# Editing a nanobody against a GCN5-related N-acetyltransferase

The target was a GCN5-related N-acetyltransferase from the Terrabacteria group.

Target sequence: MEHLTLRPASLSDASAIARLMEQLGYPTETQEMEERLTGLLSQSDYQTLVAERNRRIVGMIGLHVGHSYEKNGVYGQIVALVVEQAHQGQHIGSSLVAEGERWLKTRGVQIIIVNSGMHRQAAHRFYEHLGYQATGIRLVKTFA

Starting nanobody, numbered sequentially rather than by an antibody scheme: EVQLVESGGGLVQAGGSLRLSCVASGITISNKQMAWYRQPPGNERDWVATIKAESTWYADSVKGRFTVSRDNAKNTLYLQMNSLEPEDTATYYCWDPLRSIWGQGTLVTVSS

Predicted complex (target, then binder):
């Protein structure tokens, strides 16, 4: 069975991550992804992990550590999760979440919020299987 | 000018240890994401380890044997390699994933 490698992303992964962003519904050129990754990779409170199989990036997870107003400490966020369509159903998503949770725990996180894909029924069932619970709604405002 | 210079490679018998160094100039590497890759003879480069701040990640083939660390005062990245096996024979490269900059590499040969 082919081996799955989970590792932090680098700027050289920009083309593959752009492809994944397009699958997620966000058309992205490689150069645009390079700009986003430059910012993300330079920030200690963000972590981007990629899943690699046969030297191909087949998935990614974006993570963020935020500071809590309600008590001292931090909380975690999954801000992006996408698995290449041809590789779905092979536990790649759950592996990415598990490694992301490991990193978040080392940062002192006890509560994780998911901001990606929570309105899709398939994403909802996926996270519920991993122990996440729906507790509210997400409100969005876009300024013109 | 950003440069990464690896050193510490050499010939070692299986079971032995080596510590690789990567001295950075032109950038400060403290808390930043830095990585080690290796290229076995005749093969492509493989990821070995990554450090960012206090967090570390390792390829399965080296977990428990290799440790990545850094010395901020010396602006130097380290790879401690223990329990070396012939399969660890490779040129080892320091990698700045943000700038996509490689060092020139240091050769490690592990004899049986």
């Amino acid at each position: 069975m082919e081996h799955l490698t989970l590792r932090p992303a680098s700027l050289s992964d920009a083309s593959a991550i752009a492809r994944l962003m397009e699958q997620l519904g966000y058309p992205t050129e490689t150069q645009e992804m390079e700009e986003r990754l430059t910012g993300l990779l330079s920030q200690s409170d963000y972590q981007t992990l990629v899943a690699e199989r046969n030297r191909r990036i087949v998935g990614m997870i974006g993570l963020h550590v935020g500071h809590s107003y309600e008590k001292n400490g931090v909380y975690g966020q999954i801000v992006a999760l996408v698995v290449e369509q041809a590789h779905q159903g092979q536990h790649i998503g759950s592996s990415l979440v598990a490694e992301g949770e490991r990193w978040l725990k080392t940062r002192g996180v006890q509560i994780i919020i998911v901001n990606s894909g929570m309105h899709r029924q398939a994403a909802h069932r996926f996270y519920e299987h991993l122990g996440y619970q729906a507790t509210g709604i997400r409100l969005v405002k876009t300024f013109a | 000018e950003v440069q990464l210079v690896e050193s510490g490679g050499g010939l070692v018998q299986a079971g032995g240890s080596l510590r690789l160094s990567c001295v950075a100039s032109g950038i400060t590497i403290s808390n930043k994401q830095m990585a080690w890759y290796r290229q076995p003879p005749g093969n492509e480069r493989d990821w070995v380890a990554t450090i960012k701040a206090e967090s570390t990640w390792y390829a399965d083939s080296v977990k428990g044997r290799f440790t990545v660390s850094r010395d901020n005062a010396k602006n130097t990245l380290y790879l401690q390699m223990n329990s070396l096996e012939p399969e660890d024979t490779a040129t080892y490269y320091c990698w700045d994933p943000l700038r996509s900059i490689w060092g020139q590499g240091t050769l490690v040969t592990v004899s049986s």

Nothing here was measured: the structures and the effects on binding were all predicted.

## Round 1: Trp57→Phe

The binder's Trp57, in CDR2, lay against target residues Pro8, Gln47, Leu49, Glu99 and Trp103, and hydrogen-bonded to Glu99. Replacing it with phenylalanine was predicted to improve binding, and this design became the template for further edits.

Phe57 gave up Glu99 but kept the other partners. The binder's Trp47 also gained contact with target Pro8, and its Lys52 bonded to the backbone of target Leu41. The smaller ring may have let these neighbors settle closer.

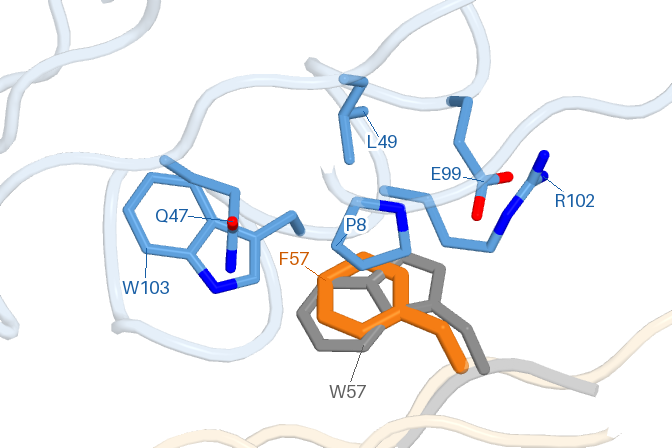
Trp57→Phe, with the old side chain gray, the new one orange, and target residues including Pro8, Leu49, Glu99 and Trp103 blue. Here and below, any dashes link polar atoms that lie close in one sampled model; the text follows the consensus of the predictions, so the two can differ.

## Round 2: Thr50→Ile

Thr50, also in CDR2, rested on the target's Pro8. The calculation strongly disfavored isoleucine here, so threonine stayed.

No reliable binding arrangement emerged, leaving no new contacts to inspect. The space beside Pro8 may have been too tight for a larger residue.

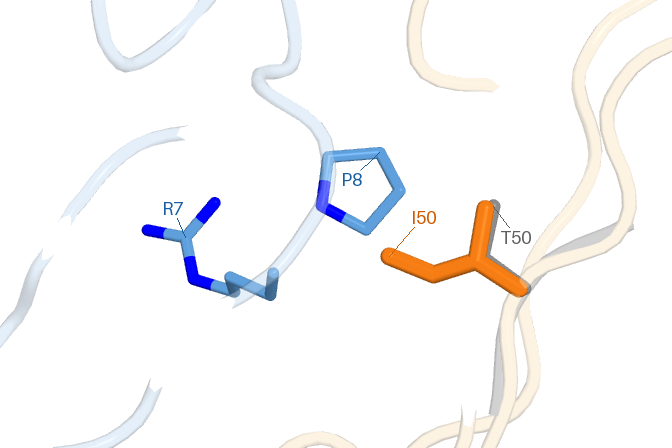
Thr50→Ile laid onto the template's pose, beside target Arg7 and Pro8.

## Round 3: Pro97→Glu

In CDR3, Pro97 touched target Ser10 and shared a backbone-to-backbone hydrogen bond with target Leu11. The glutamate variant was expected to be a weaker binder than the template.

Glu97 still touched Ser10 but lost the bond to Leu11. The binder's Asp60, Trp95 and Leu98 also lost interactions with target His3, Ser10 and Thr38, respectively, suggesting that the long side chain disturbed how the nanobody sat.

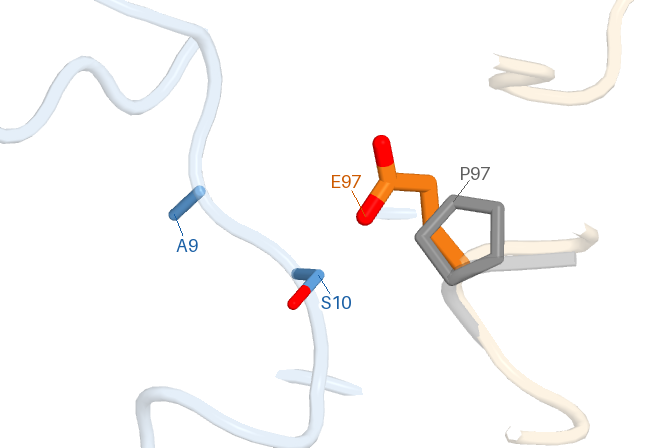
Pro97→Glu next to target Ala9 and Ser10.

## Round 4: Pro97→His

Histidine was next to replace the proline beside target Ser10 and Leu11. This edit was predicted to impair binding and was dropped.

His97 kept both interactions, reached target Pro8 and hydrogen-bonded to the backbone of target Ala9. However, the binder's Trp95 lost contact with Ser10. Accommodating the ring perhaps cost more than its added contacts returned.

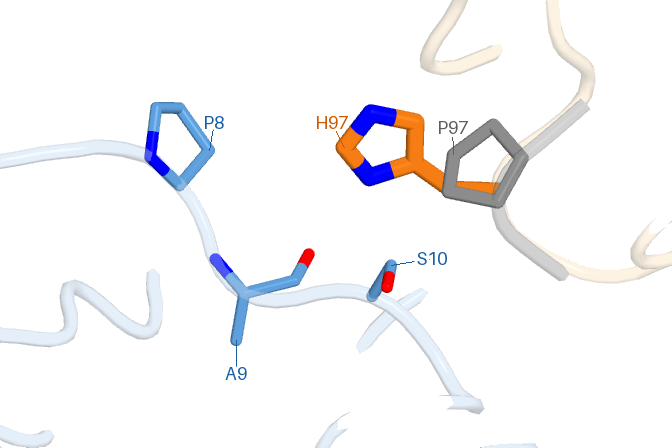
Pro97→His with target Pro8, Ala9 and Ser10.

## Round 5: Ser100→Ala

Ser100, in CDR3, only grazed the target's Leu11 and Ser12. Changing it to alanine left predicted binding about the same, and the template kept serine.

Ala100 made no lasting contact with the target, so the serine hydroxyl had probably contributed little.

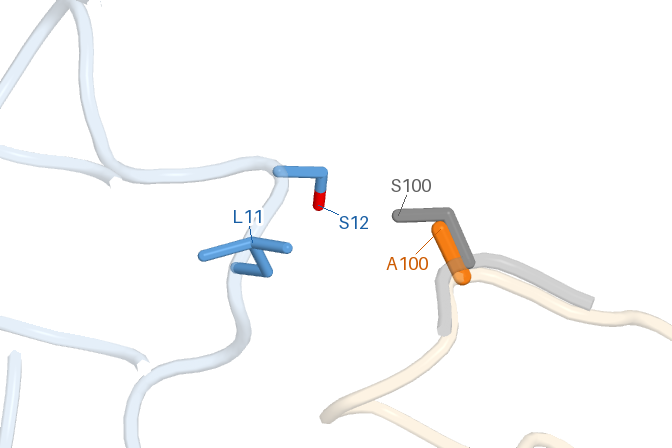
Ser100→Ala near target Leu11 and Ser12.

## Round 6: Pro97→Asn

This edit put a short, neutral amide where the binder's proline met target Ser10 and Leu11. It was disfavored by the calculation, and proline remained.

Asn97 preserved both interactions, while the binder's Asp60 lost its hydrogen bond to target His3. The local contacts did not explain the result, though asparagine may have sacrificed proline's rigidity without offering anything in exchange.

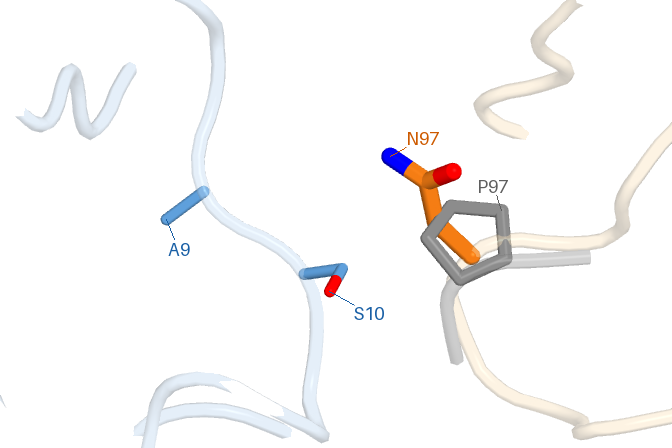
Pro97→Asn alongside target Ala9 and Ser10.

## Round 7: Pro97→Asp

Aspartate, short and negatively charged, then took the same proline's place against target Ser10 and Leu11. The result was expected to be a stronger binder and became the template, now carrying Phe57 and Asp97.

Like asparagine, Asp97 kept the Ser10 contact and the Leu11 backbone bond, and the binder's Asp60 again lost its bond to target His3. Contacts therefore could not separate the two. One plausible reading was that negative charge helped when held close to the backbone, whereas glutamate carried it too far out.

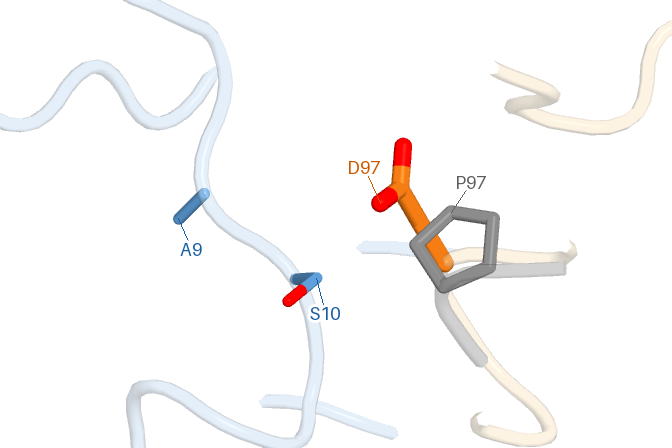
Pro97→Asp beside target Ala9 and Ser10.

## Round 8: Asp97→Arg

Swapping the binder's new aspartate for arginine reversed the charge and lengthened the side chain next to target Ser10 and Leu11. This was predicted to impair binding severely, and Asp97 stayed.

The variant could not be placed on the target with confidence. Bulk, positive charge or both could have been responsible.

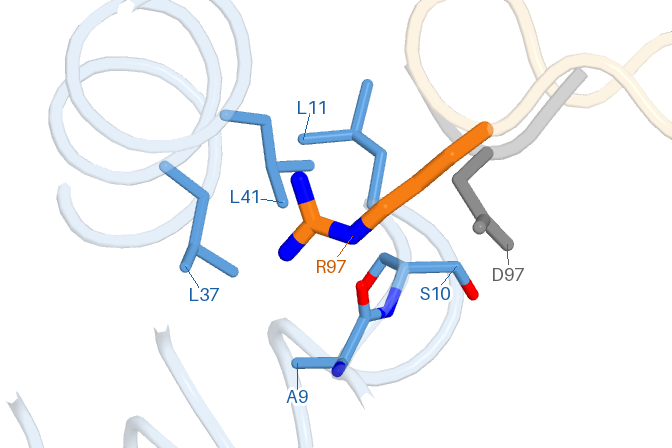
Asp97→Arg overlaid on the template's pose, with target Ala9, Ser10, Leu11, Leu37 and Leu41.

## Round 9: Ser55→Tyr

The binder's Ser55, in CDR2, hydrogen-bonded to Trp103 on a target helix. With tyrosine there, the design was expected to be a weaker binder and was set aside.

Tyr55 lay against target Trp103, Thr106 and Arg107 and hydrogen-bonded to Arg107, while the binder's Asp60 regained its bond to target His3. The bond to Trp103 was gone, however, and it may have been worth more than the broader contact.

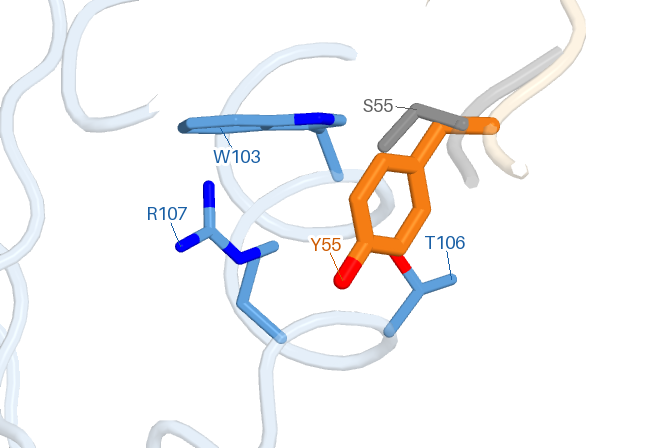
Ser55→Tyr with target Trp103, Thr106 and Arg107.

## Round 10: Thr50→Arg

Arginine brought a long, charged side chain to the spot where the binder's Thr50 met target Pro8. The edit was heavily disfavored by the calculation and was not kept.

As with isoleucine, no convincing complex was found. That such chemically different replacements fared alike suggested limited room, or a need for threonine's hydroxyl.

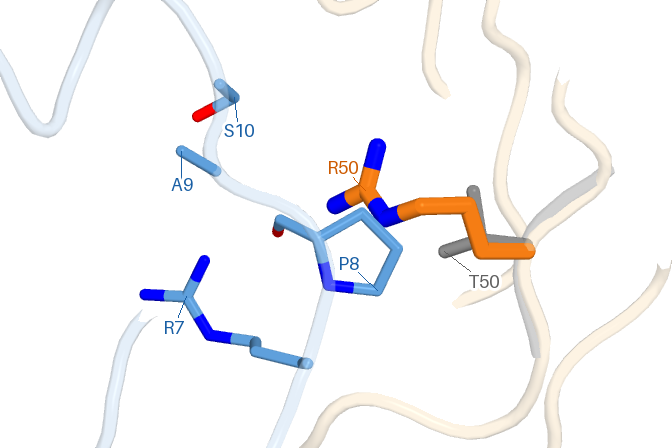
Thr50→Arg superimposed on the template's pose, near target Arg7, Pro8, Ala9 and Ser10.

## Round 11: Leu98→Thr

Leu98, in CDR3, leaned on Thr38 and Leu41 of a target helix. Substituting the smaller, more polar threonine made little difference to predicted binding, and the template retained leucine.

Thr98 only brushed target Leu11 and Leu41. Since losing the closer packing cost so little, this position was probably not a main anchor.

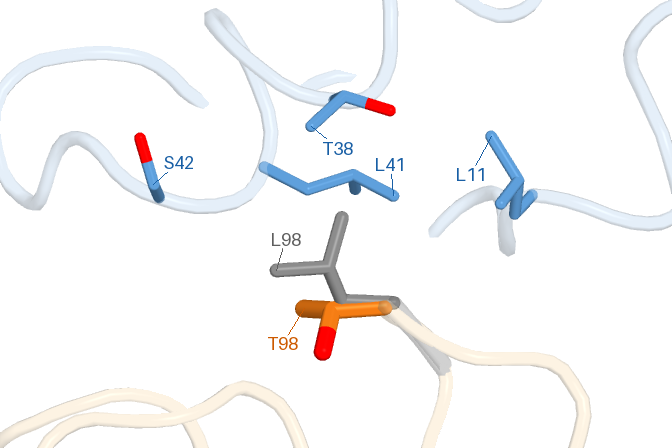
Leu98→Thr among target Leu11, Thr38, Leu41 and Ser42.

## Round 12: Gln33→Asn

In CDR1, Gln33 hydrogen-bonded to the backbone of target Ala9. Asparagine offered the same amide on a chain one carbon shorter. The variant was expected to be a much weaker binder, so glutamine stayed.

There was no dependable model of the complex. A likely explanation was reach: a backbone partner has little freedom to move toward a shortened side chain.

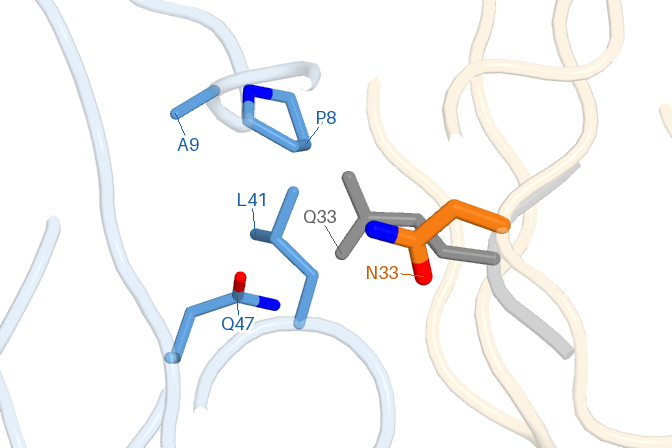
Gln33→Asn with target Pro8, Ala9, Leu41 and Gln47.

## Round 13: Asp97→Gly

Glycine removed the side chain of the binder's Asp97, a residue that touched target Ser10 and bonded through its backbone to target Leu11. The calculation disfavored the edit, leaving the template unchanged.

Gly97 held the backbone bond but no longer packed against Ser10. Lost contact, lost charge and a floppier loop could each have contributed.

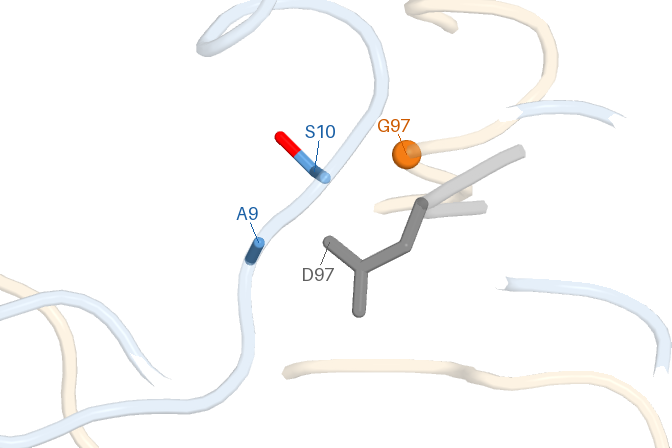
Asp97→Gly near target Ala9 and Ser10.

## Round 14: Ser100→Tyr

A large aromatic residue replaced the binder's Ser100, which had only skimmed target Leu11 and Ser12. The edit was predicted to impair binding and was discarded.

Tyr100 packed against both residues and hydrogen-bonded to their backbones, and the binder's Trp95 and Asp97 gained hydrogen bonds to target Ser10. These gains did not explain the outcome. Possibly the ring introduced strain, or its hydroxyl was costly to pull out of water.

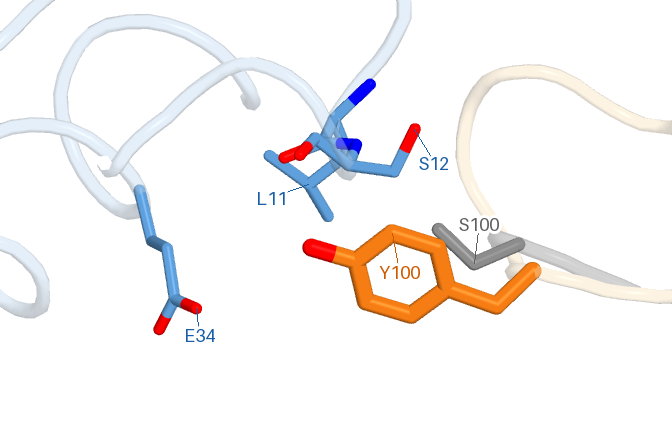
Ser100→Tyr with target Leu11, Ser12 and Glu34.

## Round 15: Ser100→Leu

The same serine, at the fringe of target Leu11 and Ser12, was changed to nonpolar leucine. The calculation favored this edit, and Leu100 joined Phe57 and Asp97 in the template.

Leu100 settled against both target residues. It probably supplied hydrophobic contact that alanine was too short to make, without tyrosine's rigid ring and polar tip.

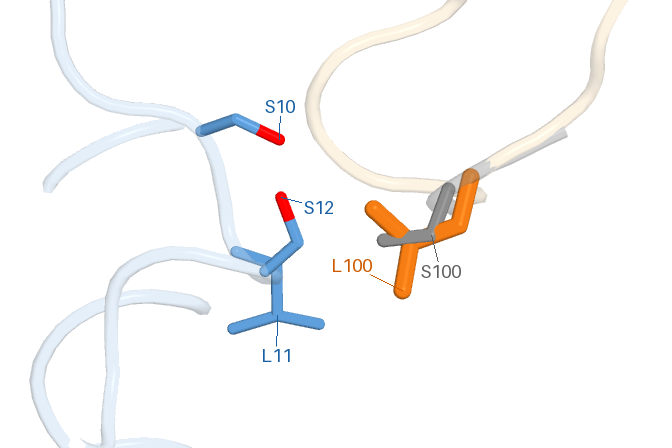
Ser100→Leu beside target Ser10, Leu11 and Ser12.

## Round 16: Asp97→Ser

In this template, the binder's Asp97 touched target Ser10 and used its backbone to hydrogen-bond to both Ser10 and Leu11. The serine variant was expected to be a weaker binder, so aspartate was retained.

Ser97 kept the packing and the Leu11 bond but lost the bond to Ser10, and the binder's Trp47 lost contact with target Leu6. This fitted the idea that a short acidic side chain helped position the loop.

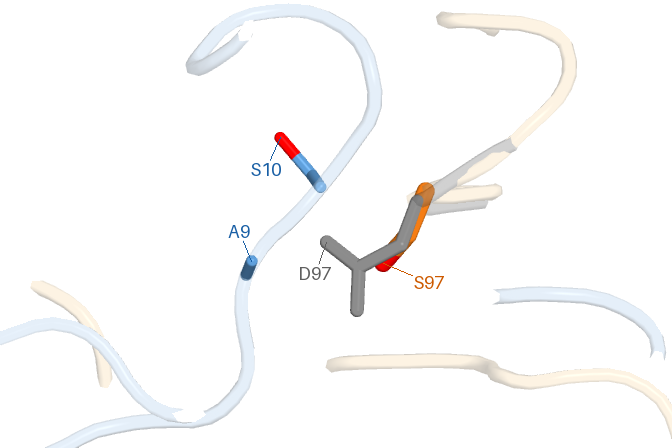
Asp97→Ser next to target Ala9 and Ser10.

## The resulting design: Trp57→Phe + Pro97→Asp + Ser100→Leu

The best design came from round 15. It was expected to be a much stronger binder than the starting nanobody, and its interface was predicted with confidence.

Final sequence: EVQLVESGGGLVQAGGSLRLSCVASGITISNKQMAWYRQPPGNERDWVATIKAESTFYADSVKGRFTVSRDNAKNTLYLQMNSLEPEDTATYYCWDDLRLIWGQGTLVTVSS

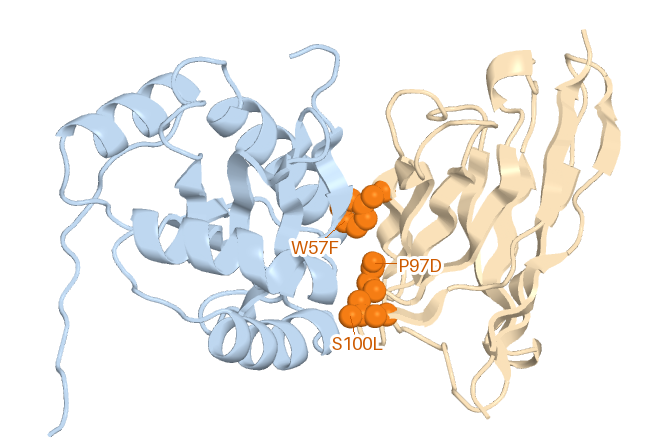
The whole complex, with the target pale blue, the binder pale orange, and the side chains of Phe57, Asp97 and Leu100 as orange spheres.

## What this target wants from a binder

The predictions favored a binder that followed the target's stretch from Thr5 to Ser12. Binder residues Trp47, Thr50 and Phe57 gathered around target Pro8, while Gln33 and Asp97 bonded to the target backbone at Ala9 and Leu11. Further out, the binder's Glu44 and Asp46 formed salt bridges with target Arg55, and its Lys52 bonded to the target backbone at Leu40, Leu41, Gln43 and Tyr46. Those outer contacts, like Trp47, were never tested by an edit.

On the binder, the calculation preferred glutamine's reach at 33, threonine at 50, a small hydrogen-bonding serine at 55, phenylalanine over tryptophan at 57, a short acid at 97 and a medium-sized hydrophobic residue at 100. Position 98 accepted either leucine or threonine.

The edits most worth avoiding were shortening Gln33, enlarging Thr50 and placing arginine at 97. Extra contacts alone were a poor guide: histidine at 97 and tyrosine at 55 or 100 all added some, yet each was predicted to impair binding.